# Binder substitutions against a Legionellaceae dTTP/UTP pyrophosphatase

The target is a dTTP/UTP pyrophosphatase from Legionellaceae, and the binder is a 76-residue minibinder. All structures and outcomes here are model predictions, so experiments might show something different.

Target sequence: MKSNAQLKIILASASPRRLQILQHHGLTAVVMPADIEEIRQEDEEAKEYVTRLAREKAQTILSQGAIEDVDLILAADTTVAYQEHILEKPRDHEDASRMLHLLSGNSHEVYTGYALIFLPEQQWCVNYVTTHITFHSLTEQQIKNYIDSGDPFDKAGGYGIQQVRDSFVKEIKGSYYNVMGLPIEEILKKISLREFNSFES

Starting binder: MSLEEELEILIEGFVNQMELSLQFIRRLLRRIEESGDPEEKERLIRQIERVLEFMERYKRMFMEDAREILRRMRRQ

Predicted starting complex, target first:
Amino acid sequence: MKSNAQLKIILASASPRRLQILQHHGLTAVVMPADIEEIRQEDEEAKEYVTRLAREKAQTILSQGAIEDVDLILAADTTVAYQEHILEKPRDHEDASRMLHLLSGNSHEVYTGYALIFLPEQQWCVNYVTTHITFHSLTEQQIKNYIDSGDPFDKAGGYGIQQVRDSFVKEIKGSYYNVMGLPIEEILKKISLREFNSFES
Amino acid sequence: MSLEEELEILIEGFVNQMELSLQFIRRLLRRIEESGDPEEKERLIRQIERVLEFMERYKRMFMEDAREILRRMRRQ
Repeated sequence: MKSNAQLKIILASASPRRLQILQHHGLTAVVMPADIEEIRQEDEEAKEYVTRLAREKAQTILSQGAIEDVDLILAADTTVAYQEHILEKPRDHEDASRMLHLLSGNSHEVYTGYALIFLPEQQWCVNYVTTHITFHSLTEQQIKNYIDSGDPFDKAGGYGIQQVRDSFVKEIKGSYYNVMGLPIEEILKKISLREFNSFES
Repeated sequence: MSLEEELEILIEGFVNQMELSLQFIRRLLRRIEESGDPEEKERLIRQIERVLEFMERYKRMFMEDAREILRRMRRQ
């Protein structure tokens, strides 16, 4: 079994947080961000959306053919859903306020789709992971102070879990890393199963 | 682990990742030099641009994390 440090991974994501999660778990990766349109299709559920985007990111990198001596292509996409509504990145301060007021005192879901391509065989593993989050009831001042920090604007649902975990979050059911953008526990499990099933003598 | 060790680990990770990204850009440059296809060259240039954008985002994350460690050191 190859050690985590020996796996040669391409991360098909521009997210520094996803790379940080890999590094904390002993993995290194060459970052090769995929250029795809992140447009939800009609009637697409949140889990279908992130799964499709992860698949498309991985496929785009595979198709470019710039992947010599690579063991794994990894892609992911994350979104926040509240009552079947996808909450993307806030467009402005008012949109961030709207999202945080919706989530205040309520439960919501974070979905991360992931795609793994094991090379050279080009074997795919594509799935999604769900984490359930409940926020405390948030005061107007808490929401205002957080938005003024600027943190919401590059994050689905208008929040970053690392910044709000100790103040906004009442309960997390599921993977914390999934909320950060990469379900590393599930991904490591898939890597282990692939190596267990390899045909070595 | 001490705060000094945390900062050293953060620095080492940053240096290593920047080197990986620059080496990847150099590989893309070699492919551009070897290509006779204008559409392939344009795709490769755009890929380099995306790697540069990633490097800027990663630098911002590193600076924020480093500053937080320094703030904790001042409180000792």

The binder's first helix lays Q17 against target L19, F24 against V30 and M32, and R31 against A66. On its second helix, Q47 and R50 hydrogen-bond to the backbone of target P33, while F54, R57, Y58 and M61 gather around target P16, and D65 hydrogen-bonds to target Q20.

Each round alters the best design so far, called the template, and is judged against it.

## Round 1: M61F

Problem: How does M61F look for predicted binding?

Solution: Poor; it deteriorates sharply. Methionine touches target P16, R17 and Q20. Phenylalanine misses R17, and binder F54 leaves target P16, suggesting that the rigid ring fits awkwardly in this template.

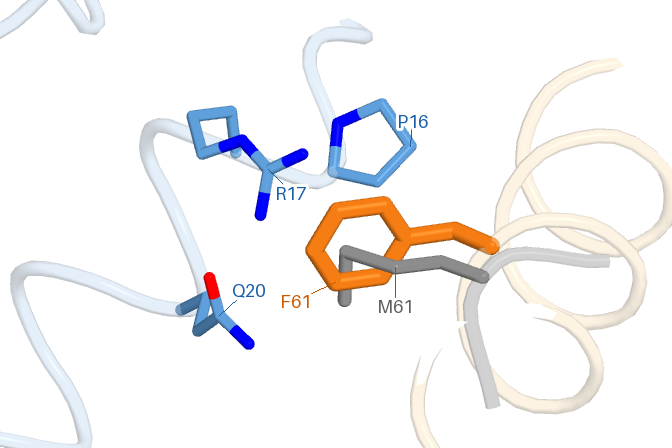
M61F beside target P16, R17 and Q20, with the old side chain gray, the new one orange and target residues blue. These views use one predicted model apiece and draw its polar contacts as dashes; the text goes by what most predictions agree on, which may be fewer bonds.

## Round 2: F24L, R50L, F54L

Problem: Does this variant enhance predicted binding?

Solution: No, it greatly reduces it, leaving no reliable placement. F24 and F54 give up their rings, the latter against target A14, P16, L19 and V31, and leucine cannot reproduce R50's hydrogen bond. Any of these could matter.

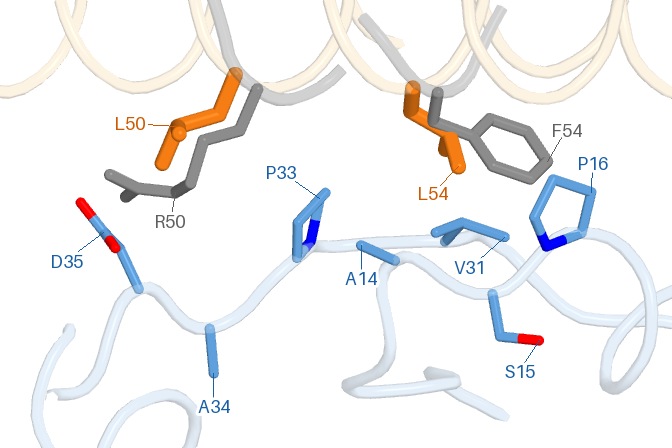
F54L and R50L near target P16, V31, P33 and D35.

## Round 3: Q47N

Problem: Is Q47N a stronger or weaker binder in the model?

Solution: Neither; it is about equivalent and is not kept. The shorter amide touches target M32 and hydrogen-bonds to Q64 instead of P33. Binder R50 also loses its P33 bond, but new hydrogen bonds from binder Q17 may compensate.

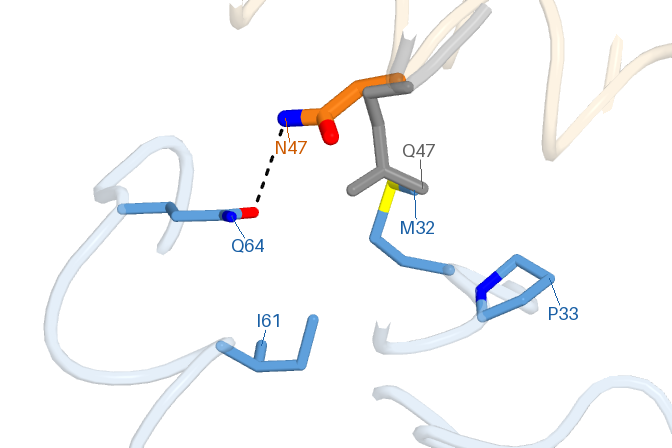
Q47N near target M32, P33 and Q64.

## Round 4: Q47L, R57Y, Y58I

Problem: Say what these substitutions do to the predicted interaction.

Solution: They loosen it drastically, and the binder's position becomes uncertain. The side chains that hydrogen-bond to target P33 and Q23 are gone, and both 57 and 58 change shape beside target P16.

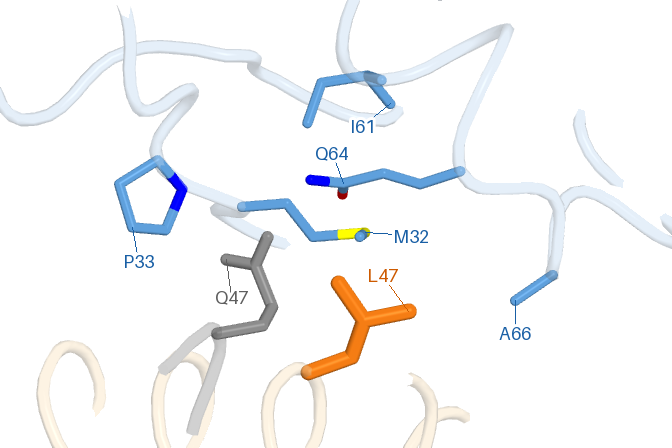
Q47L near target M32, P33 and Q64.

## Round 5: R57L, Y58V, D65A

Problem: Quick check on predicted binding: gain, loss, or wash?

Solution: A heavy loss, with no dependable docking. Valine probably covers less of target P16 and L19 than Y58, alanine cannot hydrogen-bond to target Q20, and leucine lacks R57's reach.

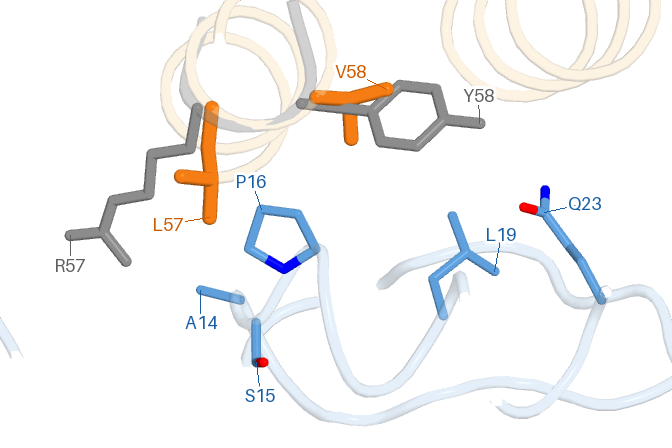
Y58V and R57L, laid onto the template's pose, near target P16, L19 and Q23.

## Round 6: F54V, R57S, Y58R

Problem: How does this trio look for computed binding?

Solution: Very poor; no convincing complex forms. Two side chains around target P16 shrink and a third becomes charged, plausibly stripping a nonpolar patch of its cover.

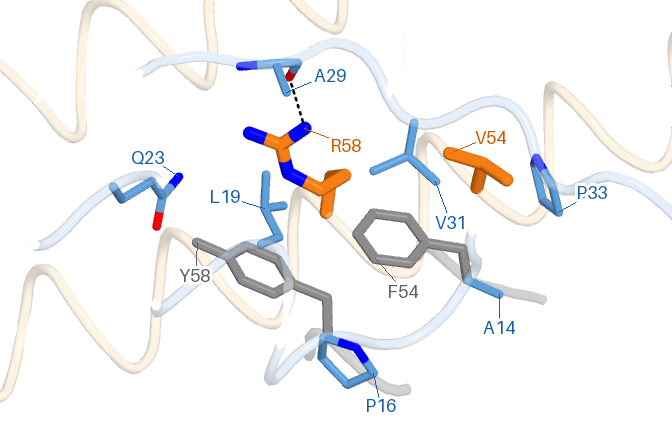
F54V and Y58R near target P16, L19 and V31.

## Round 7: Q47M, M61F, D65E

Problem: Do these substitutions enhance predicted binding?

Solution: Yes, and the variant becomes the template. M47 trades a hydrogen bond for packing against target M32 and Q64, while E65 only grazes target Q20. Binder Q17 gains hydrogen bonds to target Q23 and the A29 backbone. Unlike in round 1, F61 keeps target R17, so its value apparently depends on the accompanying substitutions.

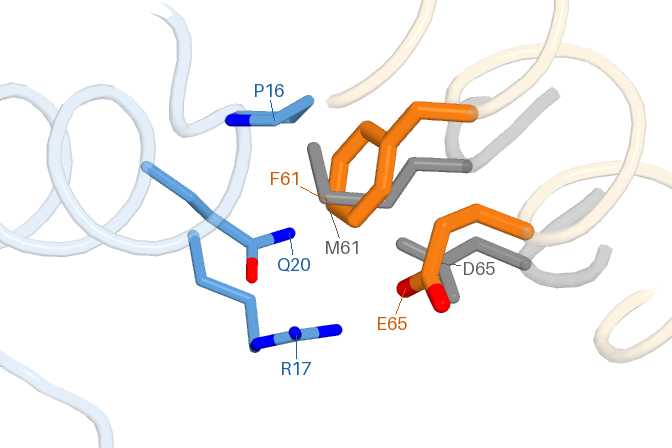
M61F and D65E near target P16, R17 and Q20.

## Round 8: G13F, R50N, Y58F

Problem: Is this variant predicted to be stronger or weaker than the template?

Solution: Stronger, and all three substitutions carry forward. On the first helix, glycine scarcely reaches target Q23, whereas F13 lies against L19, Q20 and Q23. F58 keeps target P16 and L19, while N50 retains only packing against P33. The added ring may outweigh that loss, though it is not tested alone.

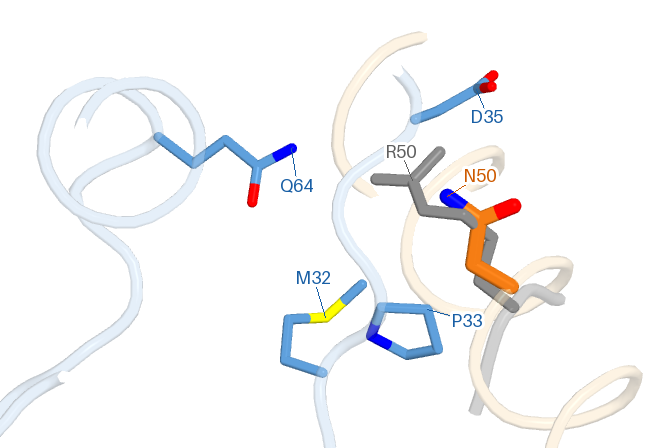
R50N near target M32, P33 and D35.

## Round 9: F13M, R43D, R57E

Problem: Say how the modelled interaction responds.

Solution: It loosens greatly. M13 keeps the ring's partners, but D43 leaves target Q64, E57 gives up A14, and binder R31 loses its salt bridge to target E68. Replacing two long, positive side chains with shorter acids may be responsible.

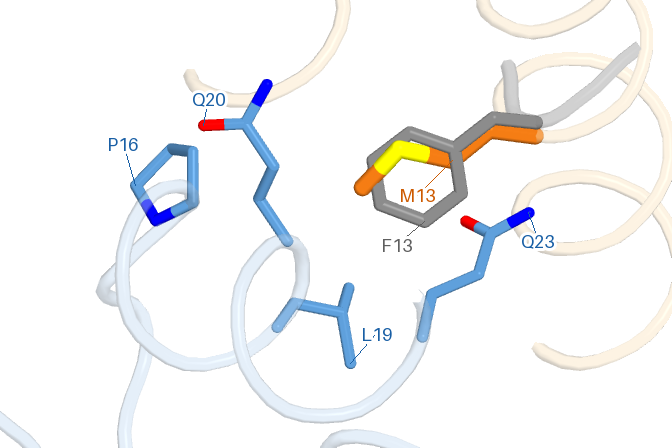
F13M near target L19, Q20 and Q23.

## Round 10: F13H, V51W, F58W

Problem: Gain, loss, or wash in predicted binding?

Solution: A large loss, without a trustworthy pose. Histidine brings polarity beside target L19, and tryptophans may crowd target M32 at position 51 and P16 at position 58.

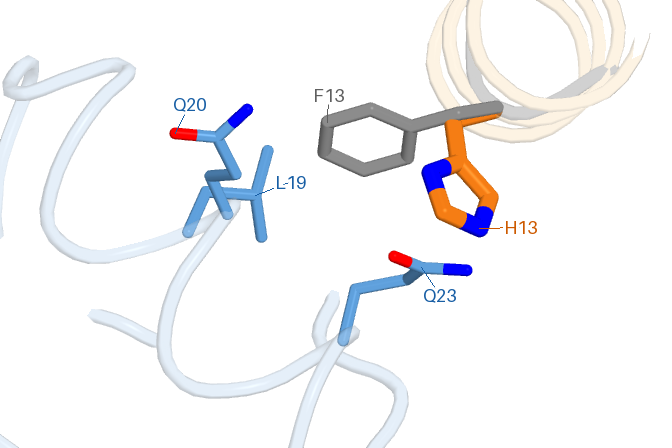
F13H, laid onto the template's pose, near target L19, Q20 and Q23.

## Round 11: R43T

Problem: How does R43T look for predicted binding?

Solution: Unremarkable; binding is essentially unchanged and R43 stays. Threonine touches target Q64 as arginine does, so a positive charge seems unnecessary here.

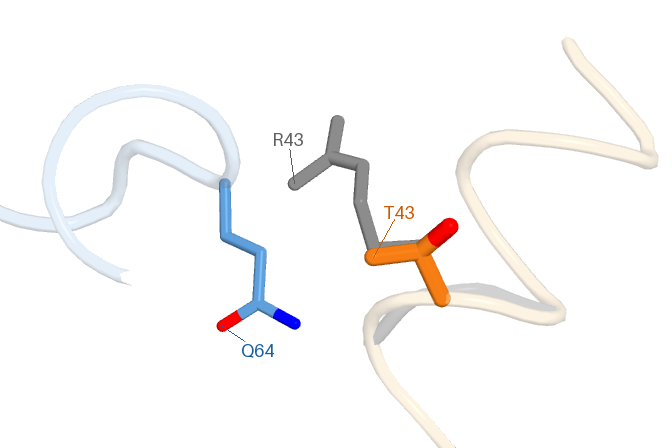
R43T beside target Q64.

## Round 12: F13P, F54H, E65D

Problem: Does this combination enhance computed binding?

Solution: No, it reduces it severely, leaving the placement unresolved. Proline may distort the first helix, histidine is polar against target A14, L19 and V31, and aspartate could shorten the reach of the salt bridge E65 now makes with target R17.

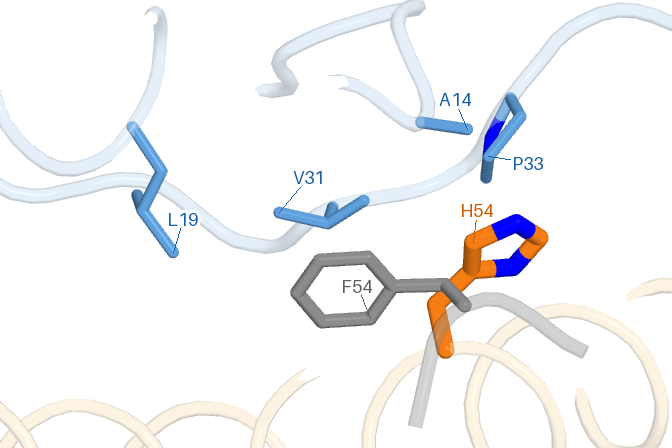
F54H near target A14, L19 and V31.

## Round 13: F24L, F58A, F61M

Problem: Stronger or weaker than the template, by prediction?

Solution: Much weaker. L24 preserves contact with target V30 and M32, but A58 loses L19 and M61 loses Q20. Binder Q17's bond to target A29 also disappears. Thinner packing along the target helix is a plausible cause.

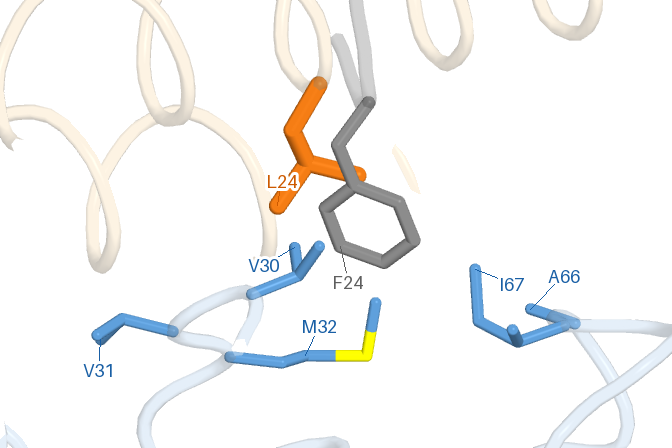
F24L near target V30 and M32.

## Round 14: F24N, R31H, F58L

Problem: Say what happens to the predicted interaction.

Solution: Nothing notable; it holds, and the template stands. N24 loses target M32, L58 merely brushes P16, and H31 hydrogen-bonds to E68 in place of a salt bridge. Binder R27 now pairs with target E68, perhaps offsetting the reduced packing.

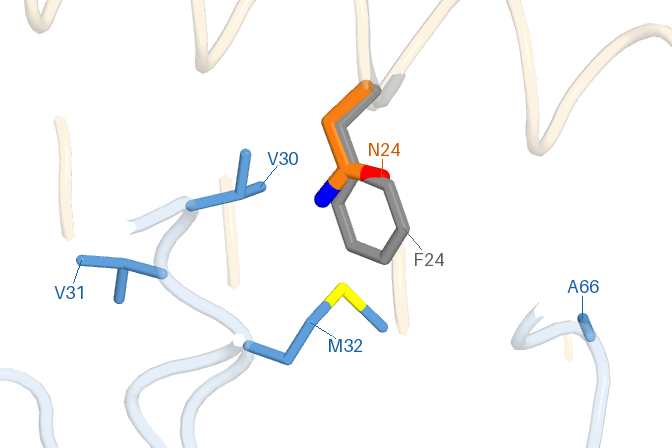
F24N near target V30 and M32.

## Round 15: R31K, N50S, R57W

Problem: Quick check on modelled binding: gain, loss, or wash?

Solution: A steep loss. K31 preserves the bridge to target E68, but S50 hardly touches P33. W57 contacts target P16 rather than A14, and binder F54, F58 and F61 each lose a partner, suggesting that the bulky ring displaces its neighbours.

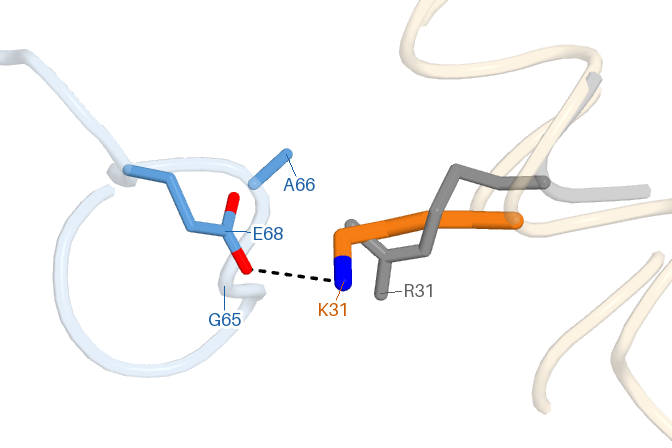
R31K near target A66 and E68.

## Round 16: S21Q

Problem: How does S21Q look for predicted binding?

Solution: Promising; binding improves, and Q21 joins the template. Serine on the first helix has no lasting target contact. Glutamine packs against target V31 and hydrogen-bonds to its backbone, so the longer polar side chain probably bridges a gap to this loop.

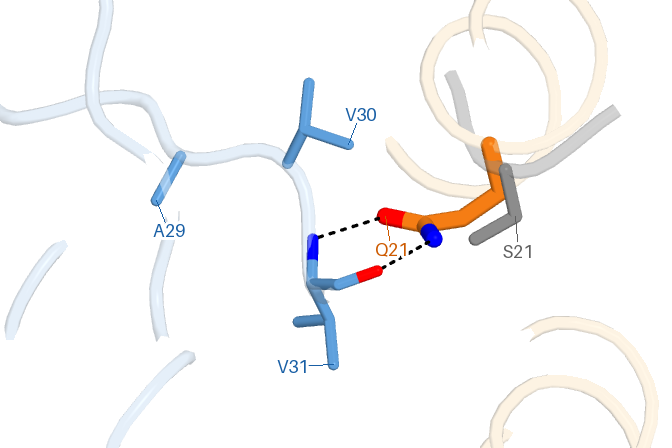
S21Q near target A29, V30 and V31.

## Round 17: Q17I, R27F, E65W

Problem: Do these substitutions enhance predicted binding?

Solution: No, they reduce it greatly. I17 keeps target L19 but cannot hydrogen-bond to A29, and W65 forfeits the bridge to target R17. F27's packing against target A66 apparently does not make up for these losses.

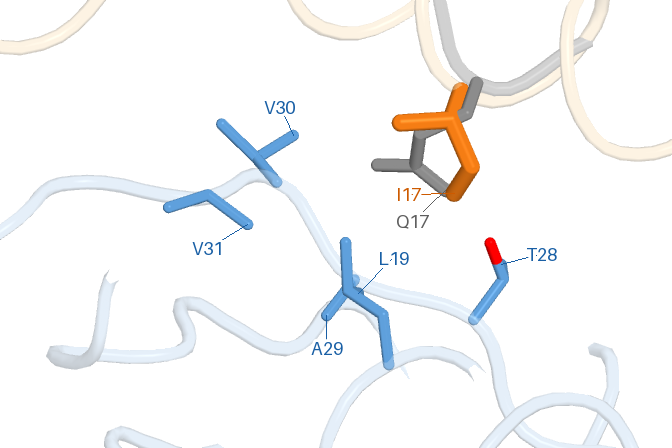
Q17I near target L19 and A29.

## The resulting design

The best design comes from round 16 and is predicted to bind far better than the start, with a confidently modelled interface. It carries G13F, S21Q, Q47M, R50N, Y58F, M61F and D65E.

Final binder: MSLEEELEILIEFFVNQMELQLQFIRRLLRRIEESGDPEEKERLIRMIENVLEFMERFKRFFMEEAREILRRMRRQ

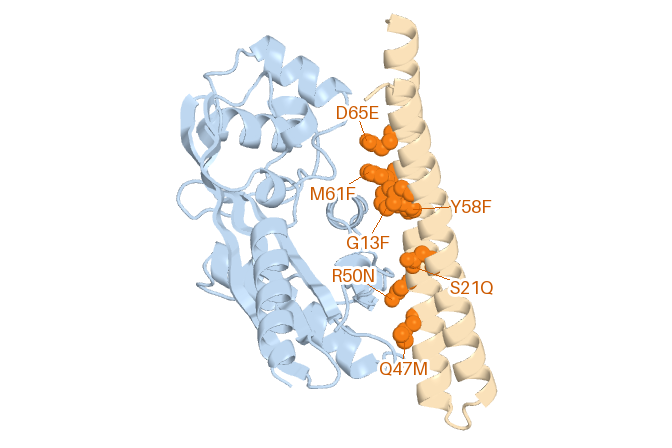
The final complex, with the target pale blue, the binder pale orange and side chains that differ from the start as orange spheres.

## What this target wants

The predictions favor broad nonpolar cover of target A14, P16, L19, Q20 and V31, supplied by phenylalanines at binder positions 13, 54, 58 and 61. F61 helps only as part of a combination, and position 58 tolerates leucine in one setting. Binder F24, M47 and V51 cover target M32, although a ring at 24 is not indispensable.

They also favor glutamines at binder 17 and 21 that reach the backbone of target A29 and V31, with Q21 the only individually demonstrated predicted gain. At the edges, binder R31 and E65 supply opposite charges to target E68 and R17, while position 43 accepts threonine.

The modelled results discourage shrinking several side chains around target P16 at once, replacing F54 or R57, and adding tryptophans. These warnings come from combined substitutions, so individual responsibility remains uncertain.